Student: The target is a putative bacterial haloacid dehalogenase-like hydrolase, with this sequence: MKAIIFDLDETLIDRTSTARKFLGDQYDRLADRLNCQKDDFIETVIKHQKNGYADKLVAYEQSCTDLKESIAHDLHLDFRMRYGADAISFPGTLSTLEELSDNYTLAIITNGRSSGQNSKIDSTGIRRFFSAIKISEEEGIKKPNEEIYIRCLSDLGLSSADCLFIGDNPLVDVIPPKKLGMKAVWVRSIHNDEPKEADAIVDSVVDLPNLLKRMNRAQPDGGHNSGSSAASLVKP

The starting minibinder is: MDEEKFKELIEEIAEKHGVELDNPRDYYSFVEKIDDSDLDEIIEFIAEESSVSDTKEYLKSNKNAAKYLIFDLIHDYFD

The two are predicted to dock like this:
């Protein structure tokens, strides 16, 4: 194992907390132009985002209709400027990435807009750990299209057999990487069923260092030596 | 924001740097090639078209975020 490729949202970034914090802050910035209550604003916009699948301008337009507000376009521009600027990483993410970077090449493959994804990567301070970052809008293709994974492998100069992919969505972070010959680790998600194809399951990326130690111990030195220590008869 | 005026501004700057605007690779090249003066000009245009009062200050203080926003807007308007 030489490289670890990460999904961004719900793997490194707590998307739910980030979205709710953003909407609260957005409400406060525009409070003098809004008539609804803050909690109603947050919950209505979250509902219309449909777990991130909805177009954001459409979500703001629908939310403004429900809330009897008129500033959907300003809300949408504010979103495009600022979303991700105060992103929340999961606890222990930075220290885990620092530990892993000592022994592994790290990369990101994420589906999303350039503005939002780059703002999250920058505001959480994680950019410095990654040798390759693939954002679907910048690539013109997205997961699970094989090409985005292959471009990432090419940038790393590695074969898929040398890489582990970790993410929360089995349809893009487990099944496609496995078909390409990577190891795949699923991060538990309330929105996705447990995949049968995953090599391991974690609750958080902070579990990766210990998981990787266990994976290395599961490979017998006698059967899979890199040409060293198979002659263990000399020392313990 | 006035899409036609935005596009005219971007096209003028792109011509200055010899950059085409035909596809996402071109949009990426544009954002890489613009200098701080070009960036400030685009930020001023966006800020004048916005009803959010701290837009200019925010984007000038967060120039990487501004570049990502500009890429995103070009992608929307030139596709």
């Amino acid at each position: 194992m030489k490289a670890i490729i990460f999904d961004l949202d719900e793997t490194l970034i707590d998307r739910t907390s980030t979205a709710r914090k953003f909407l609260g802050d957005q409400y406060d910035r525009l409070a003098d132009r809004l008539n609804c209550q803050k909690d109603d604003f947050i919950e209505t916009v979250i509902k219309h985002q449909k777990n991130g699948y909805a177009d954001k301008l459409v979500a703001y337009e629908q939310s403004c209709t429900d809330l009897k507000e008129s500033i959907a376009h300003d809300l949408h521009l504010d979103f495009r400027m600022r979303y991700g600027a105060d992103a929340i990483s999961f606890p222990g993410t930075l220290s885990t990435l620092e530990e892993l970077s000592d022994n592994y090449t790290l990369a990101i493959i994420t589906n999303g807009r350039s503005s939002g994804q780059n703002s999250k990567i920058d505001s959480t301070g994680i950019r410095r750990f990654f040798s390759a970052i693939k954002i679907s809008e910048e690539e013109g293709i997205k997961k699970p299209n094989e090409e985005i994974y292959i471009r990432c492998l090419s940038d790393l100069g590695l074969s898929s057999a040398d890489c582990l992919f970790i993410g929360d969505n089995p349809l893009v972070d487990v099944i496609p990487p496995k078909k390409l010959g990577m190891k795949a680790v699923w991060v538990r998600s309330i929105h996705n069923d447990e995949p049968k194809e995953a090599d391991a399951i974690v609750d958080s990326v902070v579990d990766l260092p210990n998981l990787l130690k266990r994976m290395n111990r599961a490979q017998p030195d006698g059967g899979h030596n890199s040409g060293s220590s198979a002659a263990s008869l000399v020392k313990p | 924001m006035d899409e036609e005026k935005f596009k005219e501004l971007i096209e003028e700057i792109a011509e200055k740097h010899g950059v085409e605007l035909d596809n996402p690779r071109d949009y990426y090249s544009f954002v890489e090639k613009i200098d701080d003066s070009d960036l400030d000009e685009i930020i001023e245009f966006i800020a004048e078209e916005s009803s959010v009062s701290d837009t200019k200050e925010y984007l000038k203080s967060n120039k990487n975020a501004a570049k990502y926003l500009i890429f995103d807007l070009i992608h929307d308007y030139f596709d």

Tutor: All structures and binding changes here are computed predictions, not measurements.

Student: The first step gives the binder leucine in place of Val52, phenylalanine in place of Leu73 and tyrosine in place of His75. Is it predicted to bind less or more avidly?

Tutor: Far more avidly, so this becomes the parent sequence. Val52, in a loop, only grazes the target's Asp74 and Asp78, whereas leucine rests against both and Leu77. Phe73 lies more fully against the target's Arg80, and Tyr75 keeps histidine's contact with the target's Glu137. Larger side chains probably fill the interface better, though no single mutation can take the credit.

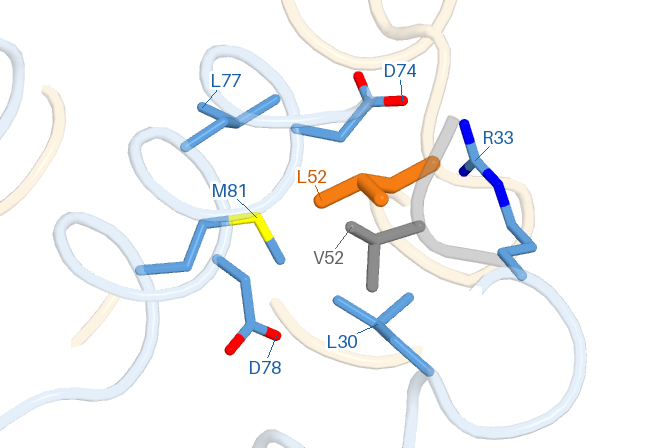
Leucine in place of Val52 near the target's Asp74, Leu77 and Asp78, with the old side chain gray, the new one orange and target residues blue. Here and below, any dashes link polar atoms that lie close in one sampled model; a bond that most other predictions lack is treated as absent in the text.

Student: Determine whether predicted binding rises with tyrosine in place of Asp72.

Tutor: No, it falls sharply. From the binder's fifth helix, Asp72 forms a salt bridge with the target's Arg113 and hydrogen bonds with its Ser115 and Arg80, the latter involving backbone. The variant cannot be placed reliably, but a bulky neutral ring presumably suits this charged site poorly.

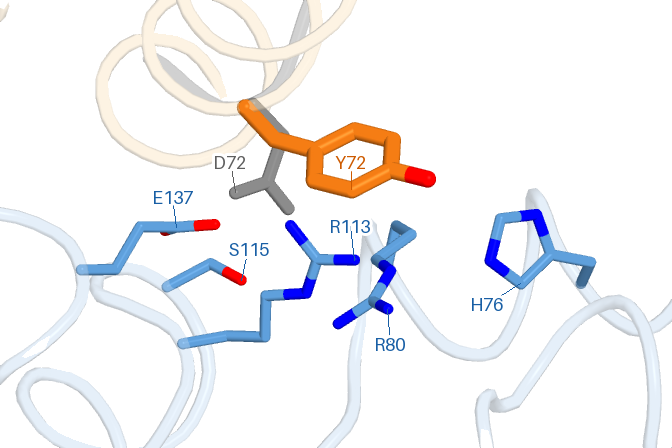
Tyrosine in place of Asp72, with the target's Arg80, Arg113 and Ser115.

Student: Do isoleucine in place of Arg25, arginine in place of Ser50 and methionine in place of Asp72 weaken predicted binding?

Tutor: Yes, greatly, and again the binding position is uncertain. Arg25 pairs with the target's Glu139 in the parent sequence, while Ser50 only skims the target's Leu77. Losing Asp72 is a plausible cause, though the other mutations may contribute.

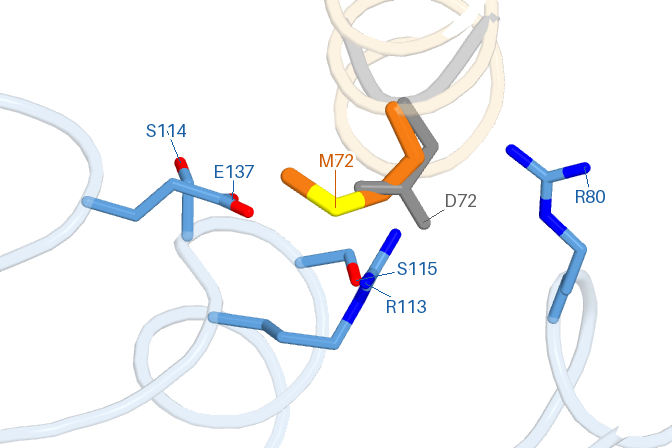
Methionine in place of Asp72, with the variant laid onto the earlier design's pose near the target's Arg80, Arg113 and Ser115.

Student: With lysine in place of Pro24 and phenylalanine in place of Tyr58, is modelled binding less or more avid?

Tutor: Far less avid. Phe58, in the fourth helix, still touches the target's Met81 and Arg82, and position 24 remains peripheral. Arg25 loses its salt bridge and Phe71 leaves the target's Glu137, but these changes hardly explain so large a drop.

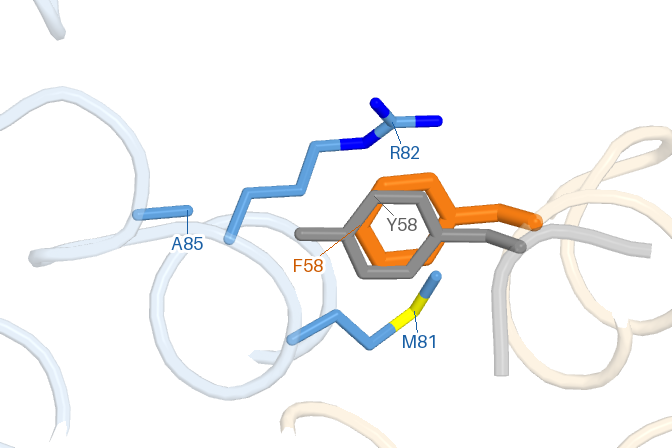
Phenylalanine in place of Tyr58, with the target's Met81 and Arg82.

Student: Determine whether expected binding rises with threonine in place of Ile34 and asparagine in place of Tyr68.

Tutor: No, it falls. Position 34 has no lasting target contact either way. Tyr68 lies across the target's Ser115, Asn118 and Ser119 and hydrogen bonds to its Asp122. The shorter asparagine touches Ser115 and bonds to Ser119 but misses the others, which may account for the loss.

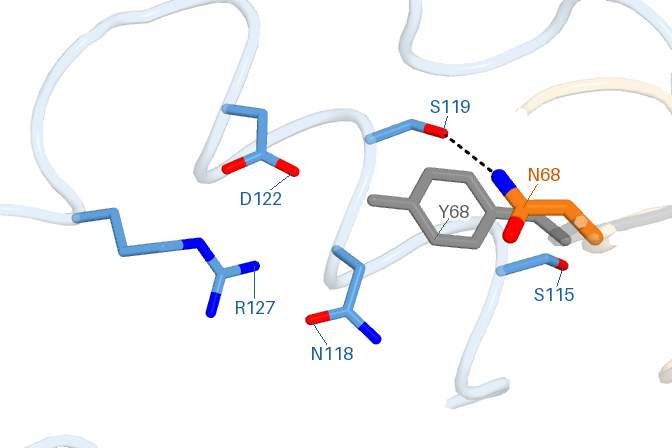
Asparagine in place of Tyr68, with the target's Ser115, Asn118, Ser119 and Asp122.

Student: Do tyrosine in place of Arg25 and arginine in place of Tyr68 weaken modelled binding?

Tutor: Yes, substantially. Tyr25 gives up the salt bridge to the target's Glu139 and makes only glancing contact. Arg68 covers the same target residues as tyrosine and forms a salt bridge with Asp122. A flexible chain may replace a rigid ring poorly, but the contacts leave the cause unsettled.

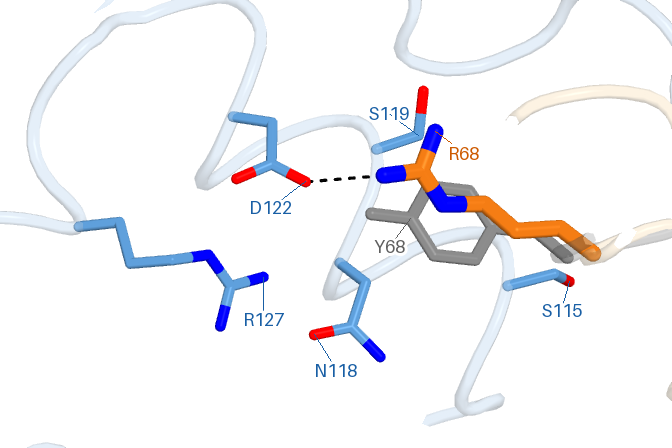
Arginine in place of Tyr68, with the target's Ser115, Asn118, Ser119 and Asp122.

Student: Is the variant with glutamine in place of Ala65 predicted to bind less or more avidly?

Tutor: More avidly, and it becomes the parent sequence. Ala65, in the fifth helix, scarcely reaches the target's Met81. Glutamine hydrogen bonds to that residue's backbone and to the target's Ser119, and touches its Ala85. An amide can both donate and accept hydrogen bonds, which probably suits this gap. The gain comes even though Arg25 loses its salt bridge.

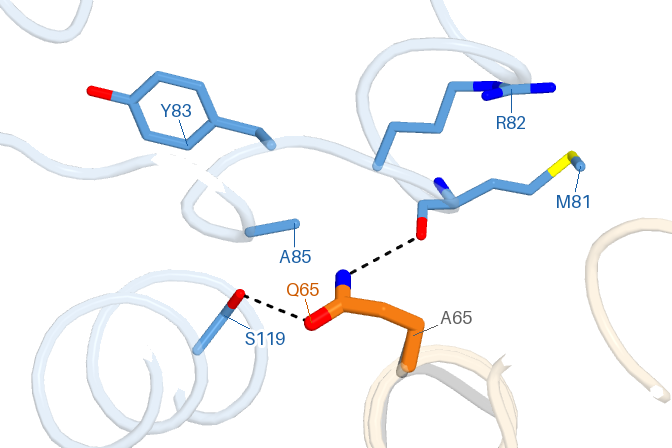
Glutamine in place of Ala65, with the target's Met81, Ala85 and Ser119.

Student: Determine whether computed binding rises with glycine in place of Asp72.

Tutor: No, it falls. Glycine loses the salt bridges to the target's Arg80 and Arg113 and the bond to its Ser115, and neighboring binder contacts loosen. Since glycine adds no bulk, the carboxylate itself seems to matter, although glycine can also destabilize a helix.

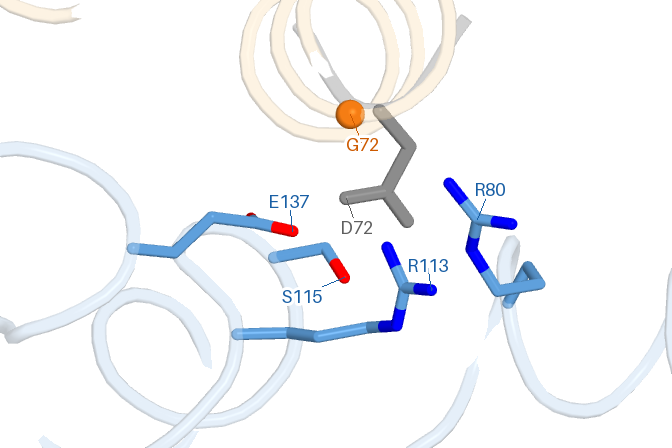
Glycine in place of Asp72, with the target's Arg80, Arg113 and Ser115.

Student: Does proline in place of Arg25 weaken predicted binding?

Tutor: No, binding looks about the same, and the parent sequence stays. Arg25, in the second helix, now merely sits near the target's like-charged Arg151, and proline makes no persistent contact. This position appears to contribute little here.

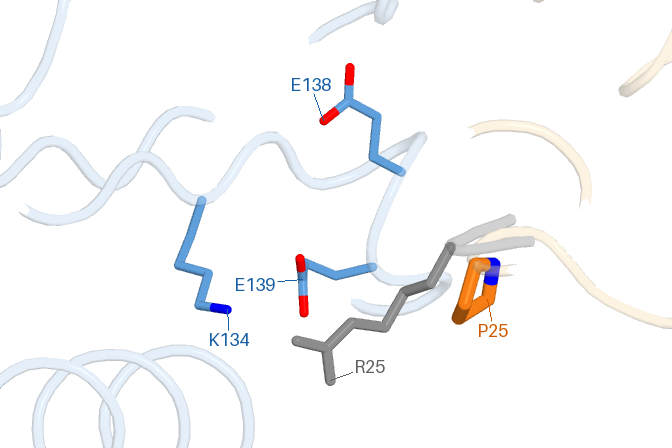
Proline in place of Arg25, with the target's Glu138 and Glu139.

Student: With glutamine in place of Tyr58, is expected binding less or more avid?

Tutor: Less avid. Glutamine hydrogen bonds to the target's Arg82 but abandons its Met81, and the binder's Gln65 loses its bond to that methionine's backbone. A new polar contact apparently cannot replace tyrosine's broad coverage.

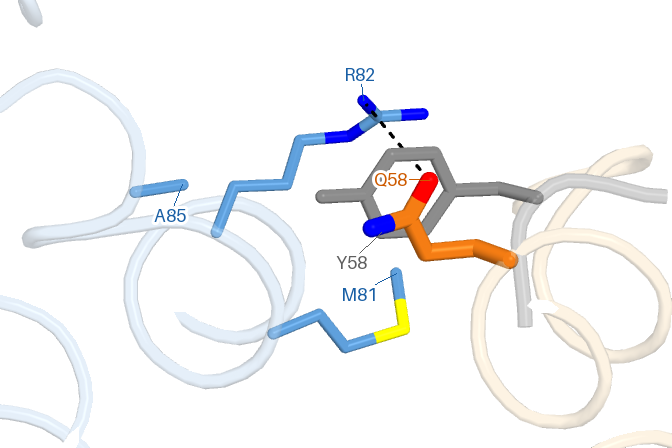
Glutamine in place of Tyr58, with the target's Met81 and Arg82.

Student: Determine whether modelled binding rises with valine in place of Leu52 and leucine in place of Phe73.

Tutor: No, it falls. Valine keeps the target's Asp74 but loses its Leu77 and Asp78, while Leu73 only brushes the target's Arg80. This undoes part of the first step with Tyr75 retained, so Leu52 and Phe73 help as a pair, though their shares are unknown.

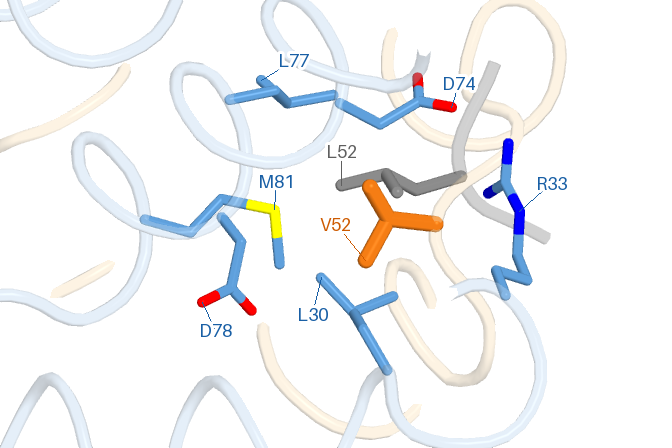
Valine in place of Leu52, with the target's Asp74, Leu77 and Asp78.

Student: Do isoleucine in place of Arg25, valine in place of Gln65 and alanine in place of Asp76 weaken computed binding?

Tutor: Yes, greatly. Ile25 stays clear of the target. Val65 touches the target's Met81 but has no amide for hydrogen bonding. Ala76 loses salt bridges to the target's Arg80 and Arg113, and the binder's Asp72 also parts from Arg113. The losses at 65 and 76 are the likelier causes, but cannot be separated.

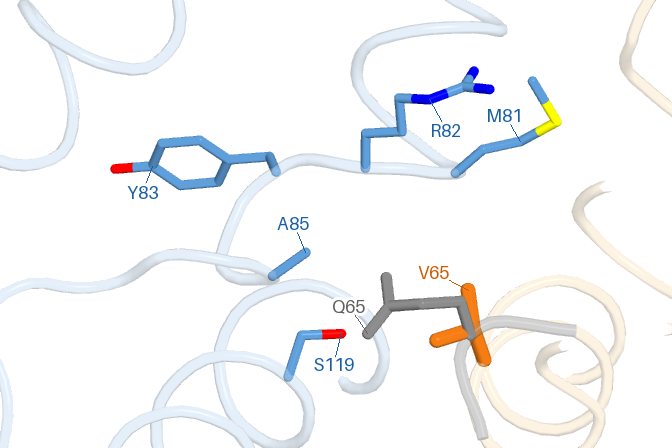
Valine in place of Gln65, with the target's Met81, Ala85 and Ser119.

Student: Next come phenylalanine in place of Leu52, leucine in place of Gln65 and tryptophan in place of Phe73. Is predicted binding less or more avid?

Tutor: Far less avid. Phe52 additionally reaches the target's Leu30 and Met81, and Trp73 its Leu77. However, Leu65 forfeits glutamine's hydrogen bonds, the binder's Leu59 leaves Met81, and Tyr68 loses its bond to the target's Asp122. The larger rings may shift the fit, or the missing amide may dominate.

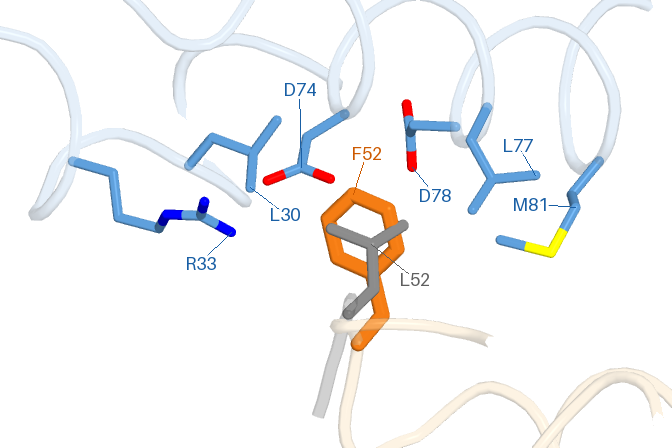
Phenylalanine in place of Leu52, with the target's Leu30, Asp74, Leu77, Asp78 and Met81.

Student: Determine whether expected binding rises with isoleucine in place of Tyr58.

Tutor: No, it falls. Isoleucine still touches the target's Met81 and Arg82, but the binder's Asp72 loses its bonds to the target's Arg80 and gains contacts at Arg113 and Ser114. Tyrosine's particular shape may help seat the whole binder, so hydrophobicity alone seems insufficient.

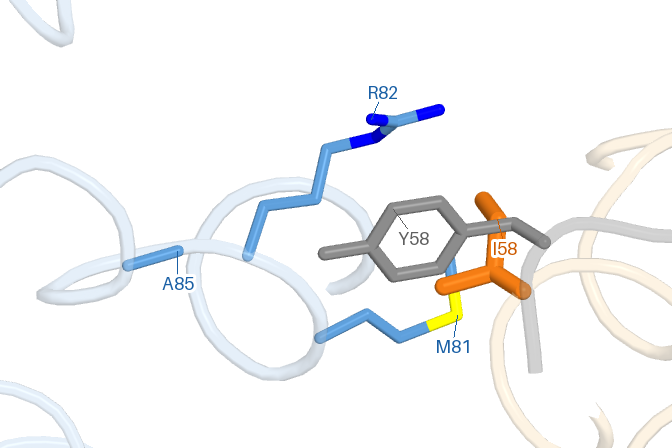
Isoleucine in place of Tyr58, with the target's Met81 and Arg82.

Student: Do isoleucine in place of Leu52 and arginine in place of Tyr58 weaken modelled binding?

Tutor: Yes, sharply. Ile52, branching closer to the backbone, keeps the target's Asp78 but loses its Asp74 and Leu77. Arg58 leaves the target's Met81 and brings positive charge beside its Arg82. Poorer packing and repulsion could both contribute.

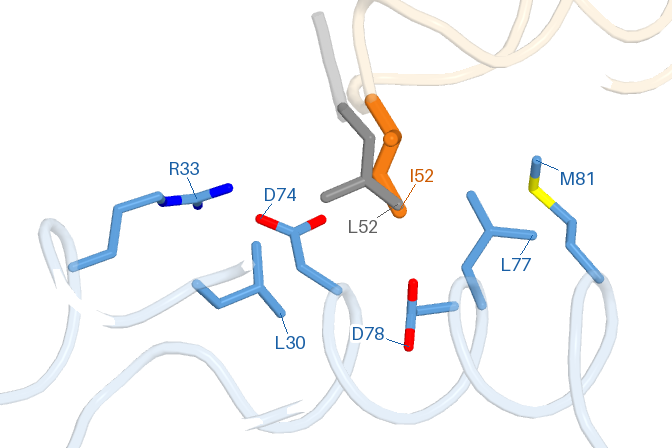
Isoleucine in place of Leu52, with the target's Asp74, Leu77 and Asp78.

Student: With lysine in place of Ser29 and leucine in place of Phe71, is computed binding less or more avid?

Tutor: More avid, and this becomes the parent sequence. Position 29 makes no stable target contact before or after. Leu71 keeps the target's Ser114 but releases its Glu137 and Glu138. Meanwhile the binder's Tyr75 reaches Ser114, Tyr28 meets the target's Asn118, and Asp72 gains a backbone hydrogen bond with the target's Arg113. The smaller leucine may let its neighbors settle closer, though lysine could help indirectly.

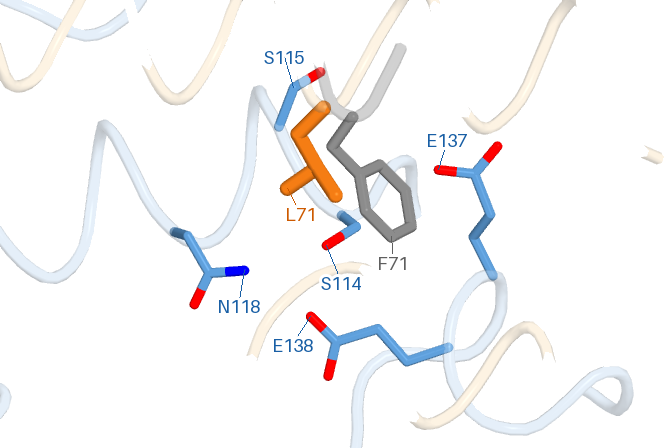
Leucine in place of Phe71, with the target's Ser114, Glu137 and Glu138.

Student: Determine whether predicted binding rises with asparagine in place of Arg25, alanine in place of Ser51 and phenylalanine in place of Tyr68.

Tutor: No, it falls. Asn25 only skims the target's Glu138 and Glu139. Ala51 loses serine's hydrogen bond to the target's Asp74, and Phe68 keeps most of tyrosine's packing but loses the bond to the target's Asp122. Either missing hydroxyl could matter.

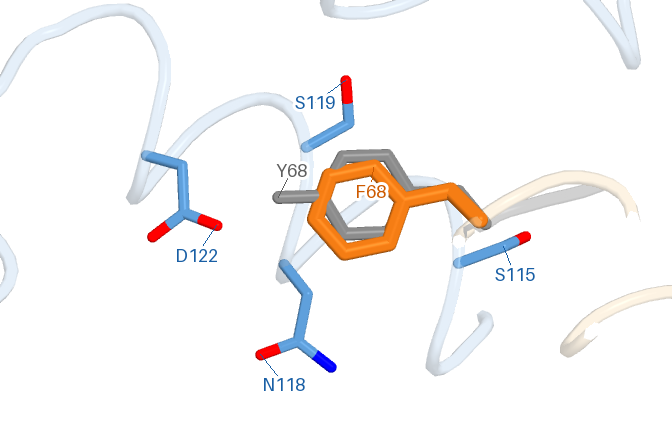
Phenylalanine in place of Tyr68, with the target's Ser115, Asn118, Ser119 and Asp122.

Student: Which design is best overall?

Tutor: The one carrying Lys29, Leu52, Gln65, Leu71, Phe73 and Tyr75. Its modelled interface is confident, and it is predicted to bind far better than the start: MDEEKFKELIEEIAEKHGVELDNPRDYYKFVEKIDDSDLDEIIEFIAEESSLSDTKEYLKSNKNQAKYLILDFIYDYFD

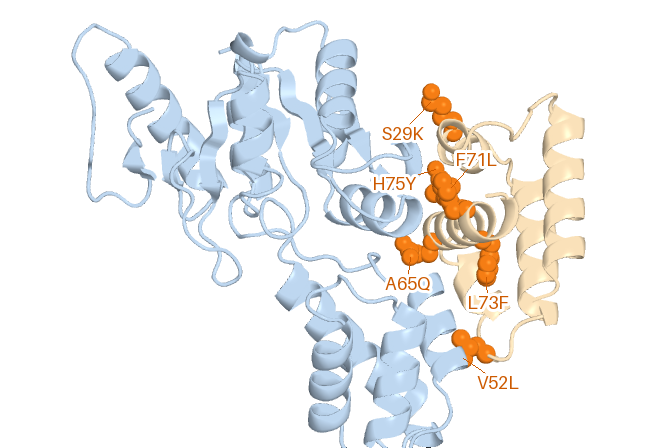
The final complex, with the target pale blue, the binder pale orange and side chains that differ from the start as orange spheres.

Student: What does this target want from a binder?

Tutor: The predictions favor acidic side chains facing the target's Arg80 and Arg113, supplied by the binder's Asp72 and, on less direct evidence, Asp76. They favor Tyr58 over the target's Met81 and Arg82, where the binder's Thr55, Leu59 and Leu69 also surround the methionine, and Gln65 linking Met81's backbone to the target's Ser119.

From combined mutations, they also favor Leu52 against the target's Leu77, Phe73 along its Arg80, the smaller Leu71 beside its Ser114, and hydroxyls on Tyr68 and Ser51 for its Asp122 and Asp74.

They argue against removing the charge at binder position 72, replacing either Tyr58 or Tyr68, or putting a purely hydrophobic residue at 65. Extra bulk is no guarantee either, since a side chain can touch more of the target while the predicted fit as a whole worsens.